Researcher: The target is a dynein light chain from Mucochytrium quahogii, and the binder is an antibody Fv.

Target sequence: MKENTSKGVNKKQQNENSLADKAVVHCQGADQAVLDFVIAASGKALTLFIKGEFQRYHEVAQEITQACVEKFGGAWHTIVGKSYGSFVSHEDKNLVYISIGQVLVLTYKHG

Starting design: VH: QVQLQQSGTELVMPGASVKMSCKASGYTFTDYAIHWVKQRPGQGLEWIGSIFLLLDYISHNEKFKGKATLTVDESSSTAYMQLSSLTSEDSAVYFCSRNDYGTRYMPYWGQGTSVTVSS VL: DIVLTQSPAILSVSPGERVSFSCRASQNVGSKLHWYQQRTNESPRLIIKYASTLESGIPSRFSGSGSGTDFTLSINSVESEDIADYYCQQDYDDPLTFGGGTKLELK

In silico complex, binder last:
């Protein structure tokens, strides 16, 4: 991903404090491309939460889902929270279950 | 009732370090960030940085990178700030504060810790 | 860094008068501008959030207005307990920054 104007690409590529870098994967339910995209989208959405652009977990979930629909098409669903049980039907290789810090993100394609 | 109880006054030598504490009570410690704010005598407020345990996230004002180190002890619900290589410019009152959920304004403040660096 | 410039540095008014405090941001911060009161030897106290929303427990004589770069805090009838320093703060971008403050004095 590149910056769109005057700044050097190297500075942006060297940012190691990204929330995406803190992701822990809890299942192997997705192709690597899907997993990498959802991790990046989750990190970006939680950064907006830290900055007060989002005040509720459902706003984080909505952002991640919209990103997945735009990137991959189809029907995507996301659950975000500190603690929940879940069991979902999903299309093969399209289930991501990760955590960043104490926040769990479940994202999957179905329908 | 949300409370932030800060450690007491520090008189320290130039070049030394000091570590101050901010003990939180009355809320779920991990759900909110703790901010640190400097106020020199007769002067305004300067944001030092914040720590948000929920996401293992620390942010510093660039001016204070290398000067201030922010940590937490989750089991005691206590945030810490260590100031290193102290100079007279570090003589100030240091506040901890807490945001409201999902915001970055600060409705809750500790009573402040006064640090005096002797010459 | 976003610079917040408060003016004047000192306001001297009589009890019961209306007073206004100015805060100007070096760039557009939308409504992400908050106001604090700090009495002598006390911690800051949040009074207005998001430019115009009164914090719970703050007297209704306080009000805030503005957006973008120009913000105003007003007290419609100053009381002796309002003697304090007043600071604006933005959270639009990091680092979080405060204005230099305005001191309110009674004549």
């Amino acid at each position: 991903m590149k910056e769109n104007t005057s700044k050097g690409v190297n500075k942006k590529q060297q940012n190691e404090n990204s929330l995406a870098d803190k992701a822990v994967v809890h299942c192997q339910g997705a192709d690597q491309a899907v997993l990498d995209f959802v991790i990046a989208a989750s990190g970006k959405a939680l950064t907006l939460f830290i900055k007060g652009e989002f005040q509720r977990y459902h706003e984080v979930a909505q952002e991640i889902t919209q990103a997945c629909v735009e990137k991959f098409g189809g029907a995507w669903h996301t659950i975000v929270g500190k603690s929940y049980g879940s069991f979902v039907s999903h299309e093969d290789k399209n289930l991501v279950y990760i955590s960043i810090g104490q926040v769990l993100v479940l994202t999957y394609k179905h329908g | 009732q949300v409370q932030l109880q800060q450690s007491g006054t520090e008189l320290v030598m130039p070049g030394a370090s000091v570590k101050m504490s901010c003990k939180a009570s009355g809320y779920t410690f991990t759900d909110y960030a703790i901010h640190w704010v400097k106020q020199r005598p007769g002067q305004g407020l300067e944001w030092i940085g914040s720590i948000f345990l929920l996401l293992d996230y620390i942010s510093h004002n660039e001016k204070f990178k290398g000067k201030a180190t922010l940590t937490v002890d989750e089991s005691s619900s206590t945030a810490y700030m260590q100031l290193s290589s102290l100079t007279s410019e570090d003589s100030a009152v240091y506040f901890c504060s807490r945001n409201d959920y999902g915001t970055r304004y600060m409705p809750y403040w500790g009573q402040g810790t006064s640090v005096t660096v002797s010459s | 860094d976003i610079v917040l410039t408060q003016s004047p540095a000192i306001l001297s008014v009589s009890p019961g008068e209306r007073v206004s405090f100015s805060c100007r941001a070096s760039q557009n911060v939308g409504s992400k501008l908050h106001w604090y009161q700090q009495r002598t030897n006390e911690s800051p106290r949040l009074i207005i959030k998001y430019a115009s929303t009164l914090e719970s427990g703050i007297p209704s004589r306080f009000s805030g207005s503005g957006s973008g770069t120009d913000f105003t805090l007003s007290i419609n009838s100053v009381e002796s307990e309002d003697i304090a320093d007043y600071y604006c703060q933005q959270d639009y971008d990091d680092p979080l920054t405060f204005g230099g403050g305005t001191k309110l004095e009674l004549k």

How does this design sit on the target?

Modeller: Every structure and binding effect here is a computed prediction, not a measurement. HC and LC mark the antibody's heavy and light chains, and numbering runs sequentially along each chain.

CDR-H2 supplies a hydrophobic core. HC Leu55 nestles among target Leu19, Leu46, Ile50, Ile100 and Val103. HC Leu54 lies against target Lys82 and Val103 and shares a backbone hydrogen bond with target Gln102, while HC Phe52 covers target Phe49 and Ile50. Salt bridges join HC Asp31 to target Lys82 and LC Lys32 to target Glu53. Each round is compared with the parent sequence, the best design so far.

Researcher: What comes of HC Phe52 to Val with HC Gly102 to Asp?

Modeller: The pair ranks worse. HC Val52 still reaches target Ile50 but loses Phe49. In CDR-H3, HC Asp102 rests against target Gln55, which the glycine only brushes, and HC Leu54 picks up target Tyr57. These gains apparently don't offset losing the ring, the glycine or both.

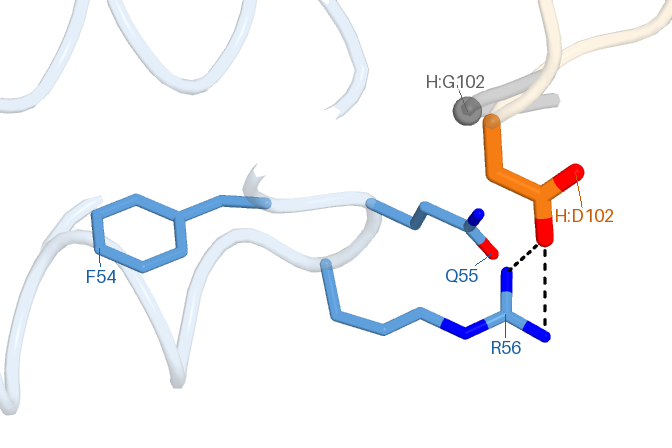
HC Gly102 to Asp beside target Phe54, Gln55 and Arg56, with the old side chain gray, the new one orange and target residues blue. Only one of the repeated predictions is pictured each time, with dashes for its possible hydrogen bonds; a bond that most other predictions lack is treated as absent in the text.

Researcher: And HC Leu54 to Asp with HC Leu55 to Gly?

Modeller: That is expected to reduce affinity. HC Asp54 only grazes target Gln102, and HC Gly55 makes no lasting contact. The binder shifts, bringing HC Leu53 onto target Leu19 and Ile50. A carboxylate and a bare backbone are probably poor cover for this hydrophobic patch.

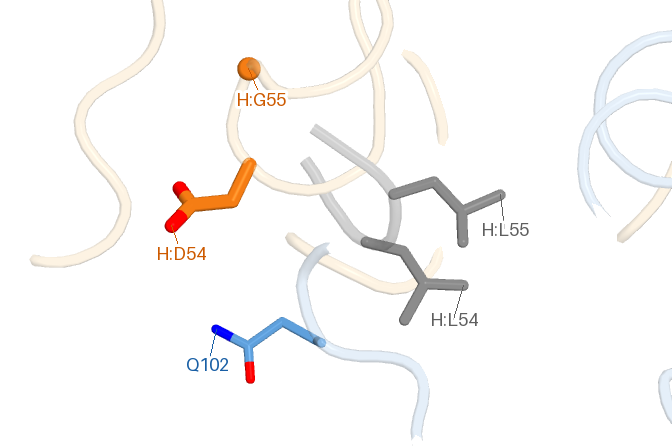
HC Leu54 to Asp and HC Leu55 to Gly near target Gln102, with the old binder laid onto the new pose.

Researcher: How about HC Phe52 to Leu with LC Lys32 to Val?

Modeller: It ranks far worse, and no reliable pose emerges. Valine cannot keep the salt bridge from CDR-L1 to target Glu53, a plausible cost, though the ring against target Phe49 and Ile50 goes too.

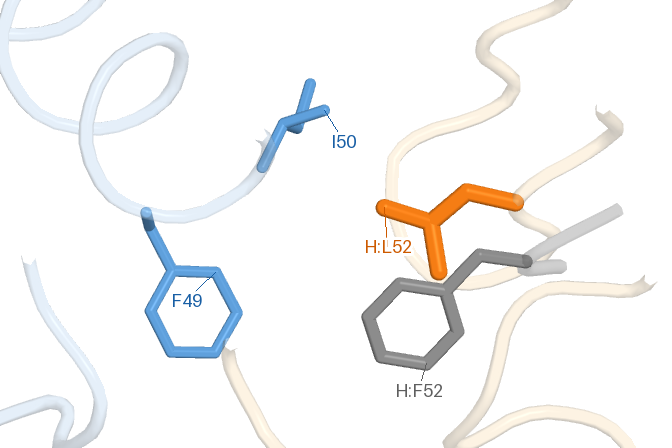
HC Phe52 to Leu beside target Phe49 and Ile50.

Researcher: What about HC Thr103 to Arg with LC Lys32 to Arg?

Modeller: This round ranks better and becomes the parent sequence. LC Arg32 keeps the bridge to target Glu53 and adds a hydrogen bond to the backbone of target Lys51; arginine's broad guanidinium group can serve several acceptors at once. HC Arg103 leans on target Gln55, which threonine hardly reaches. Either change could supply the gain.

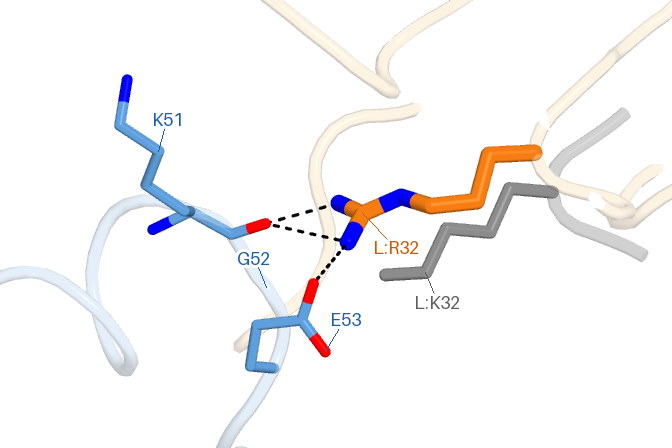
LC Lys32 to Arg beside target Lys51, Gly52 and Glu53.

Researcher: From there, HC Gly102 to Gln with LC Asp94 to Asn?

Modeller: Affinity is expected to fall sharply. In the parent sequence, the HC Gly102 backbone hydrogen-bonds to target Gln55, and LC Asp94 in CDR-L3 forms a salt bridge with target Lys51. Asparagine removes that charge and glutamine may crowd the loop, but the new pose is too uncertain to tell.

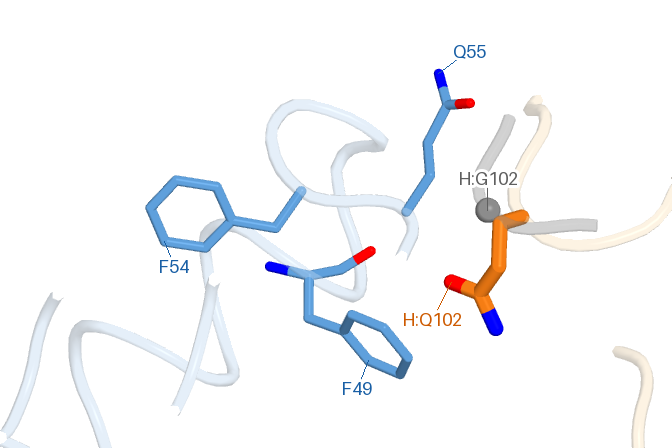
HC Gly102 to Gln near target Phe49, Phe54 and Gln55.

Researcher: And HC Gly102 to Leu with LC Tyr50 to His?

Modeller: That ranks far worse, with no dependable placement. LC Tyr50 in CDR-L2 has no stable target contact to lose, so suspicion leans toward the bulk added at HC 102, beside target Gln55.

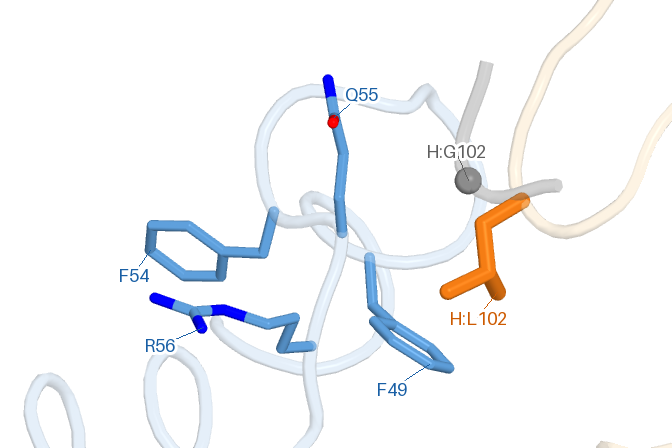
HC Gly102 to Leu near target Phe49, Phe54, Gln55 and Arg56.

Researcher: What do HC Leu53 to Arg and HC Tyr101 to Val do?

Modeller: They are expected to reduce affinity. Either residue at HC 53 just skims target Gln102. HC Tyr101 lightly touches target Phe49, Gln55 and Tyr57, whereas valine reaches only Gln55. Losing the ring may matter, but such faint contacts explain little.

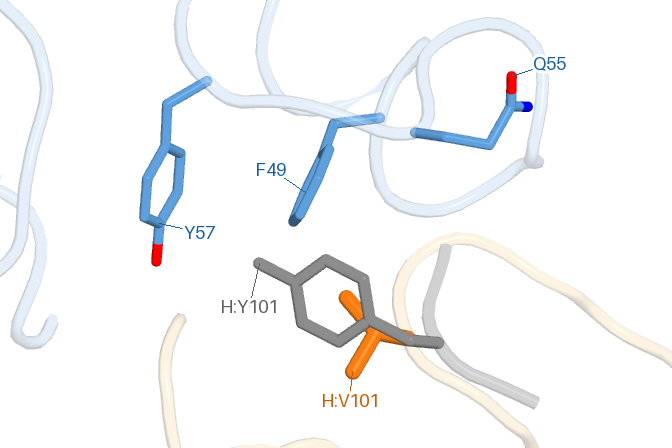
HC Tyr101 to Val near target Phe49, Gln55 and Tyr57.

Researcher: How does HC Leu55 to Val with LC Arg32 to Leu fare?

Modeller: It ranks far worse, and its pose is unresolved. Valine has less reach into the patch around target Leu46 and Ile100, and leucine cannot reproduce arginine's bonds to target Lys51 and Glu53. Both anchors may suffer.

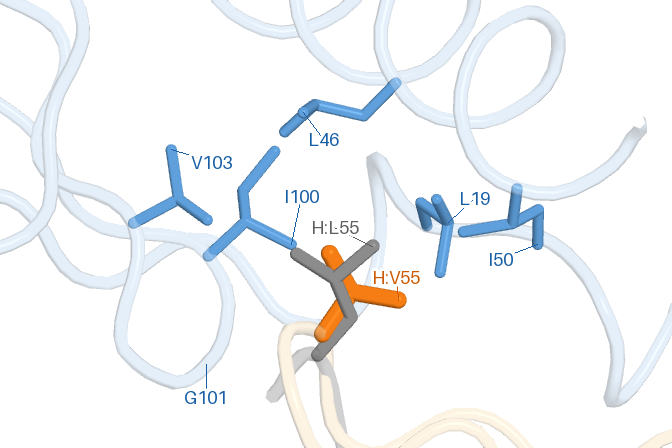
HC Leu55 to Val among target Leu19, Leu46, Ile50, Ile100, Gly101 and Val103.

Researcher: And HC Gly102 to Gln with HC Arg104 to Ser?

Modeller: A large reduction in affinity is expected. HC Gln102 meets target Phe49 but gives up glycine's backbone bond to target Gln55. HC Ser104 loses arginine's contact with target Lys51. That also removes a close pairing of positive charges, but any relief seems outweighed.

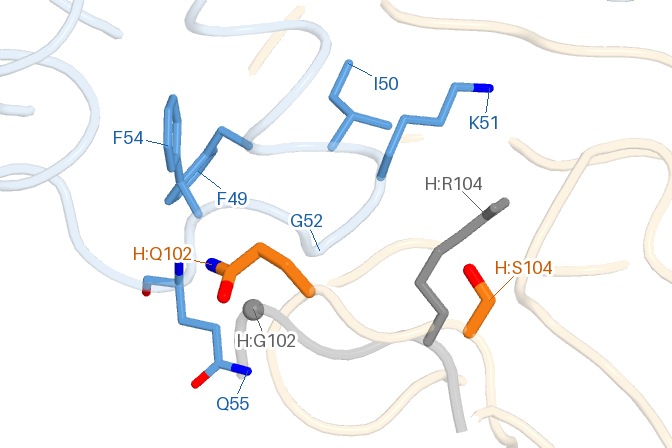
HC Gly102 to Gln and HC Arg104 to Ser along target Phe49 through Gly52, Phe54 and Gln55.

Researcher: What of HC Leu53 to Ile with HC Gly102 to Leu?

Modeller: The design ranks far worse and cannot be placed with confidence. HC Leu53 only grazes target Gln102, and isoleucine is a mild substitute. HC 102, by target Gln55, may need glycine's small size or flexibility, though no round changes it alone.

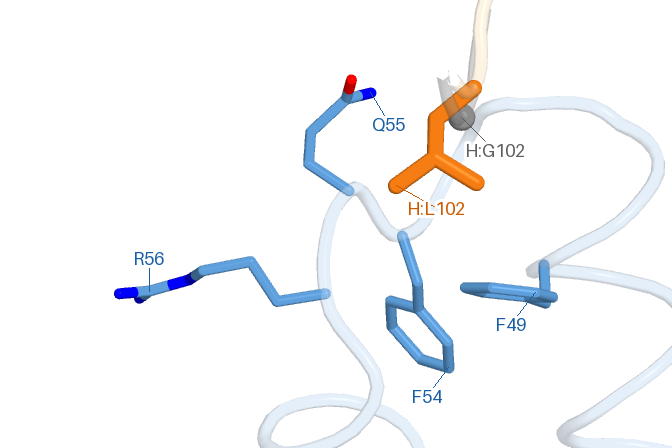
HC Gly102 to Leu beside target Phe49, Phe54, Gln55 and Arg56.

Researcher: How about HC Phe52 to Ile with HC Ser59 to Arg?

Modeller: This is expected to reduce affinity greatly. The ring on target Phe49 and Ile50 goes, and a large cation replaces a CDR-H2 serine with no persistent target contact. Without a trustworthy pose, the cause stays open.

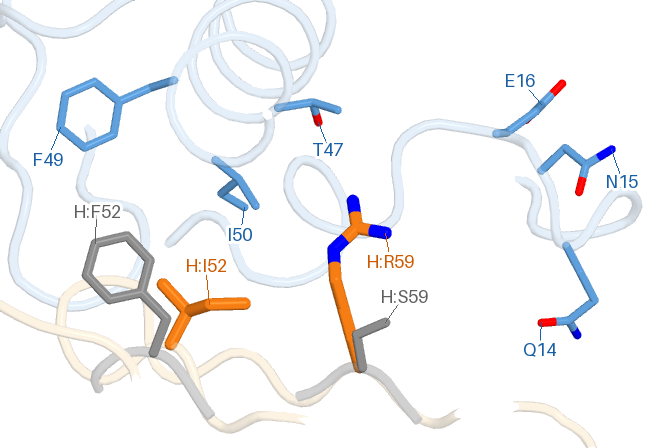
HC Phe52 to Ile and HC Ser59 to Arg with target Gln14, Asn15, Glu16, Thr47, Phe49 and Ile50.

Researcher: And HC Ser59 to Arg with LC Arg32 to His?

Modeller: That ranks far worse too, again without a clear pose. Histidine is shorter and mostly neutral, so it probably cannot maintain the bonds to target Lys51 and Glu53. HC Arg59, shared with the previous round, is also suspect.

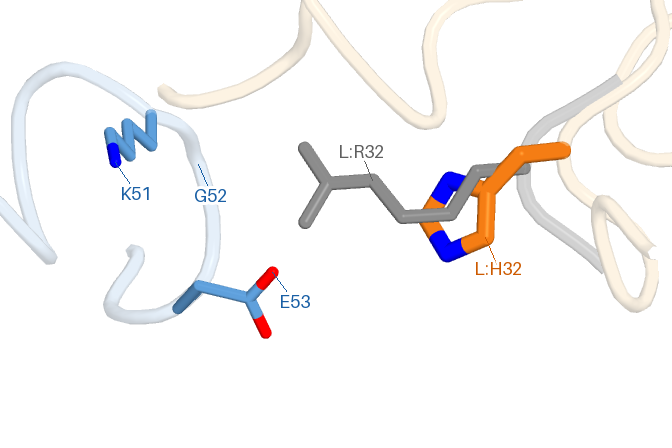
LC Arg32 to His beside target Lys51, Gly52 and Glu53.

Researcher: What comes of HC Phe52 to Ile with HC Tyr101 to Phe?

Modeller: Together they are expected to enhance affinity, and both enter the parent sequence. HC Phe101 settles against target Phe49 and Tyr57, which tyrosine only brushes; shedding the hydroxyl may suit these aromatic neighbours. HC Leu54 also gains both residues, and HC Thr30 hydrogen-bonds to target Gln102.

Meanwhile, HC Ile52 holds no steady contact in place of the ring's, and HC Gly102 loses its bond to target Gln55, so neither interaction looks essential. Since HC Ile52 is tolerated here, HC Arg59 looks the likelier problem in their earlier pairing.

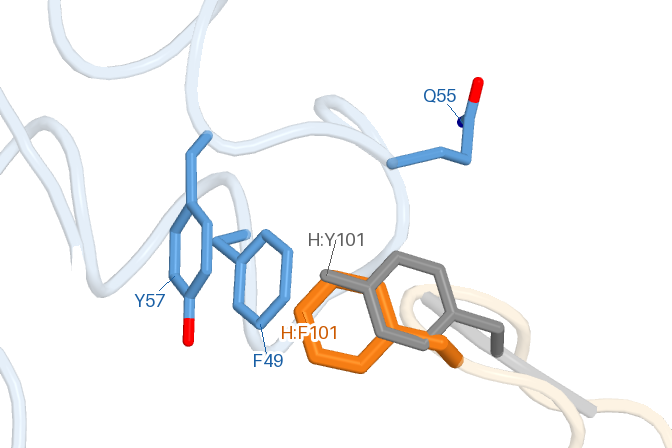
HC Tyr101 to Phe near target Phe49, Gln55 and Tyr57.

Researcher: And HC Ser59 to Thr with HC Arg103 to Thr?

Modeller: The result ranks better and becomes the parent sequence. The contacts don't explain why: neither residue at HC 59 engages the target steadily, and restoring HC Thr103 loosens the contact with target Gln55. It does suggest that LC Arg32 is the useful half of the earlier arginine pair.

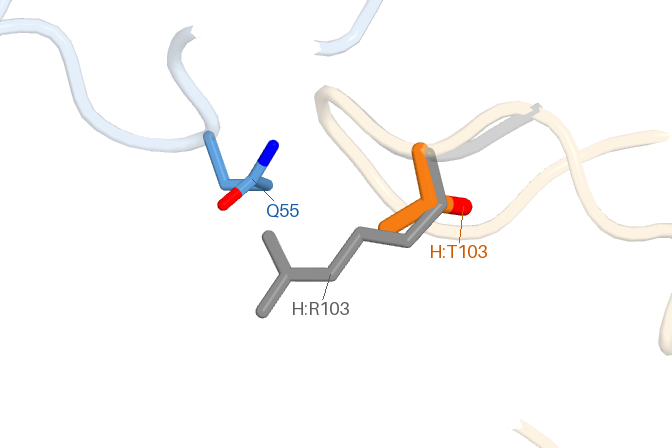
HC Arg103 to Thr beside target Gln55.

Researcher: What about HC Thr28 to Val with HC Leu54 to Arg?

Modeller: It ranks far worse. In CDR-H1, HC Val28 loses a faint touch on target Lys82. HC Arg54 abandons leucine's seat among target Phe49, Tyr57, Lys82 and Val103, forming salt bridges with target Glu63 and Glu70 in a different pose. The original site probably accommodates a charge poorly.

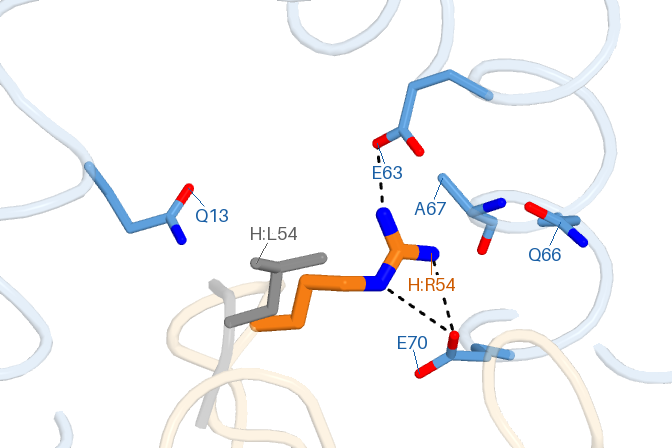
HC Leu54 to Arg near target Gln13, Glu63, Gln66, Ala67 and Glu70, with the old binder laid onto the new pose.

Researcher: How do HC Phe101 to Thr and HC Arg104 to Pro fare?

Modeller: They are expected to reduce affinity substantially. HC Thr101 loses target Phe49 and Tyr57. HC Pro104 still meets target Lys51, but lacks arginine's contact with target Gly52 and cannot donate its hydrogen bond to the target Ile50 backbone. The pose shifts, and although HC Gly102 gains a backbone bond to target Gly52, HC Leu55 slips off target Ile100.

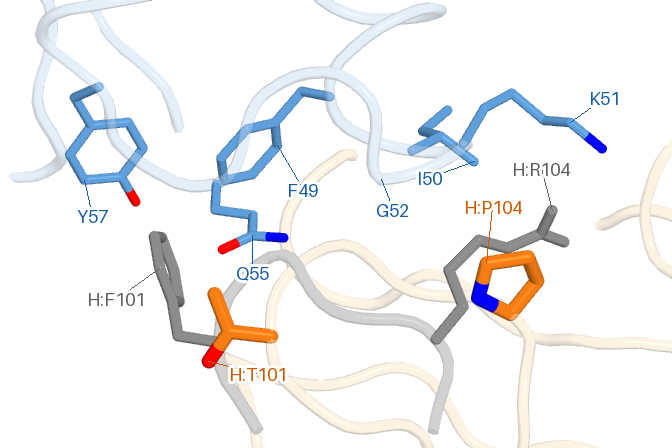
HC Phe101 to Thr and HC Arg104 to Pro along target Phe49 through Gly52, Gln55 and Tyr57.

Researcher: And HC Phe101 to Asn with LC Arg32 to Leu?

Modeller: That ranks far worse, leaving no credible pose. A polar amide replaces the ring on target Phe49 and Tyr57, and a hydrocarbon replaces the charge facing target Glu53. Both look chemically mismatched.

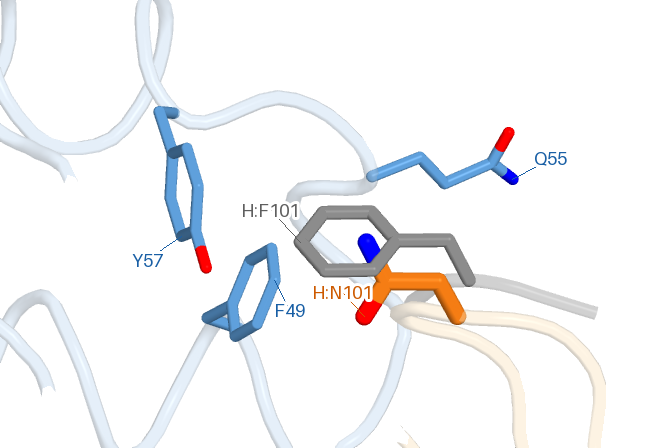
HC Phe101 to Asn near target Phe49, Gln55 and Tyr57.

Researcher: Which design is best overall?

Modeller: The one carrying HC Phe52 to Ile, HC Ser59 to Thr, HC Tyr101 to Phe and LC Lys32 to Arg. It ranks far better than the start and has a confidently predicted interface, in which HC Ile52 does rest on target Ile50.

Final design: VH: QVQLQQSGTELVMPGASVKMSCKASGYTFTDYAIHWVKQRPGQGLEWIGSIILLLDYITHNEKFKGKATLTVDESSSTAYMQLSSLTSEDSAVYFCSRNDFGTRYMPYWGQGTSVTVSS VL: DIVLTQSPAILSVSPGERVSFSCRASQNVGSRLHWYQQRTNESPRLIIKYASTLESGIPSRFSGSGSGTDFTLSINSVESEDIADYYCQQDYDDPLTFGGGTKLELK

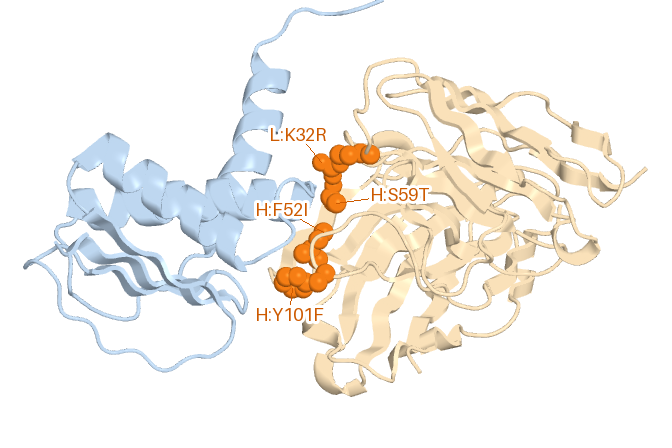
The whole final complex, with the target pale blue, the binder pale orange and side chains that differ from the start as orange spheres.

Researcher: So what does this target want from a binder?

Modeller: The predictions favor a hydrophobic centre: leucines at HC 54 and 55 over the patch around target Phe49, Ile50 and Val103, and phenylalanine at HC 101 against target Phe49 and Tyr57. Around it they favor polar partners, with LC Arg32 holding target Glu53 and the Lys51 backbone, HC Arg104 bonding to the target Ile50 backbone, and HC Thr30 and Asp31 engaging target Gln102 and Lys82.

Because the changes come in pairs, individual preferences are inferred. They point to keeping glycine at HC 102 and a small residue at HC 59, and to avoiding charge at HC 54, shorter side chains at HC 55 or 104, non-aromatic residues at HC 101 and loss of the positive charge at LC 32.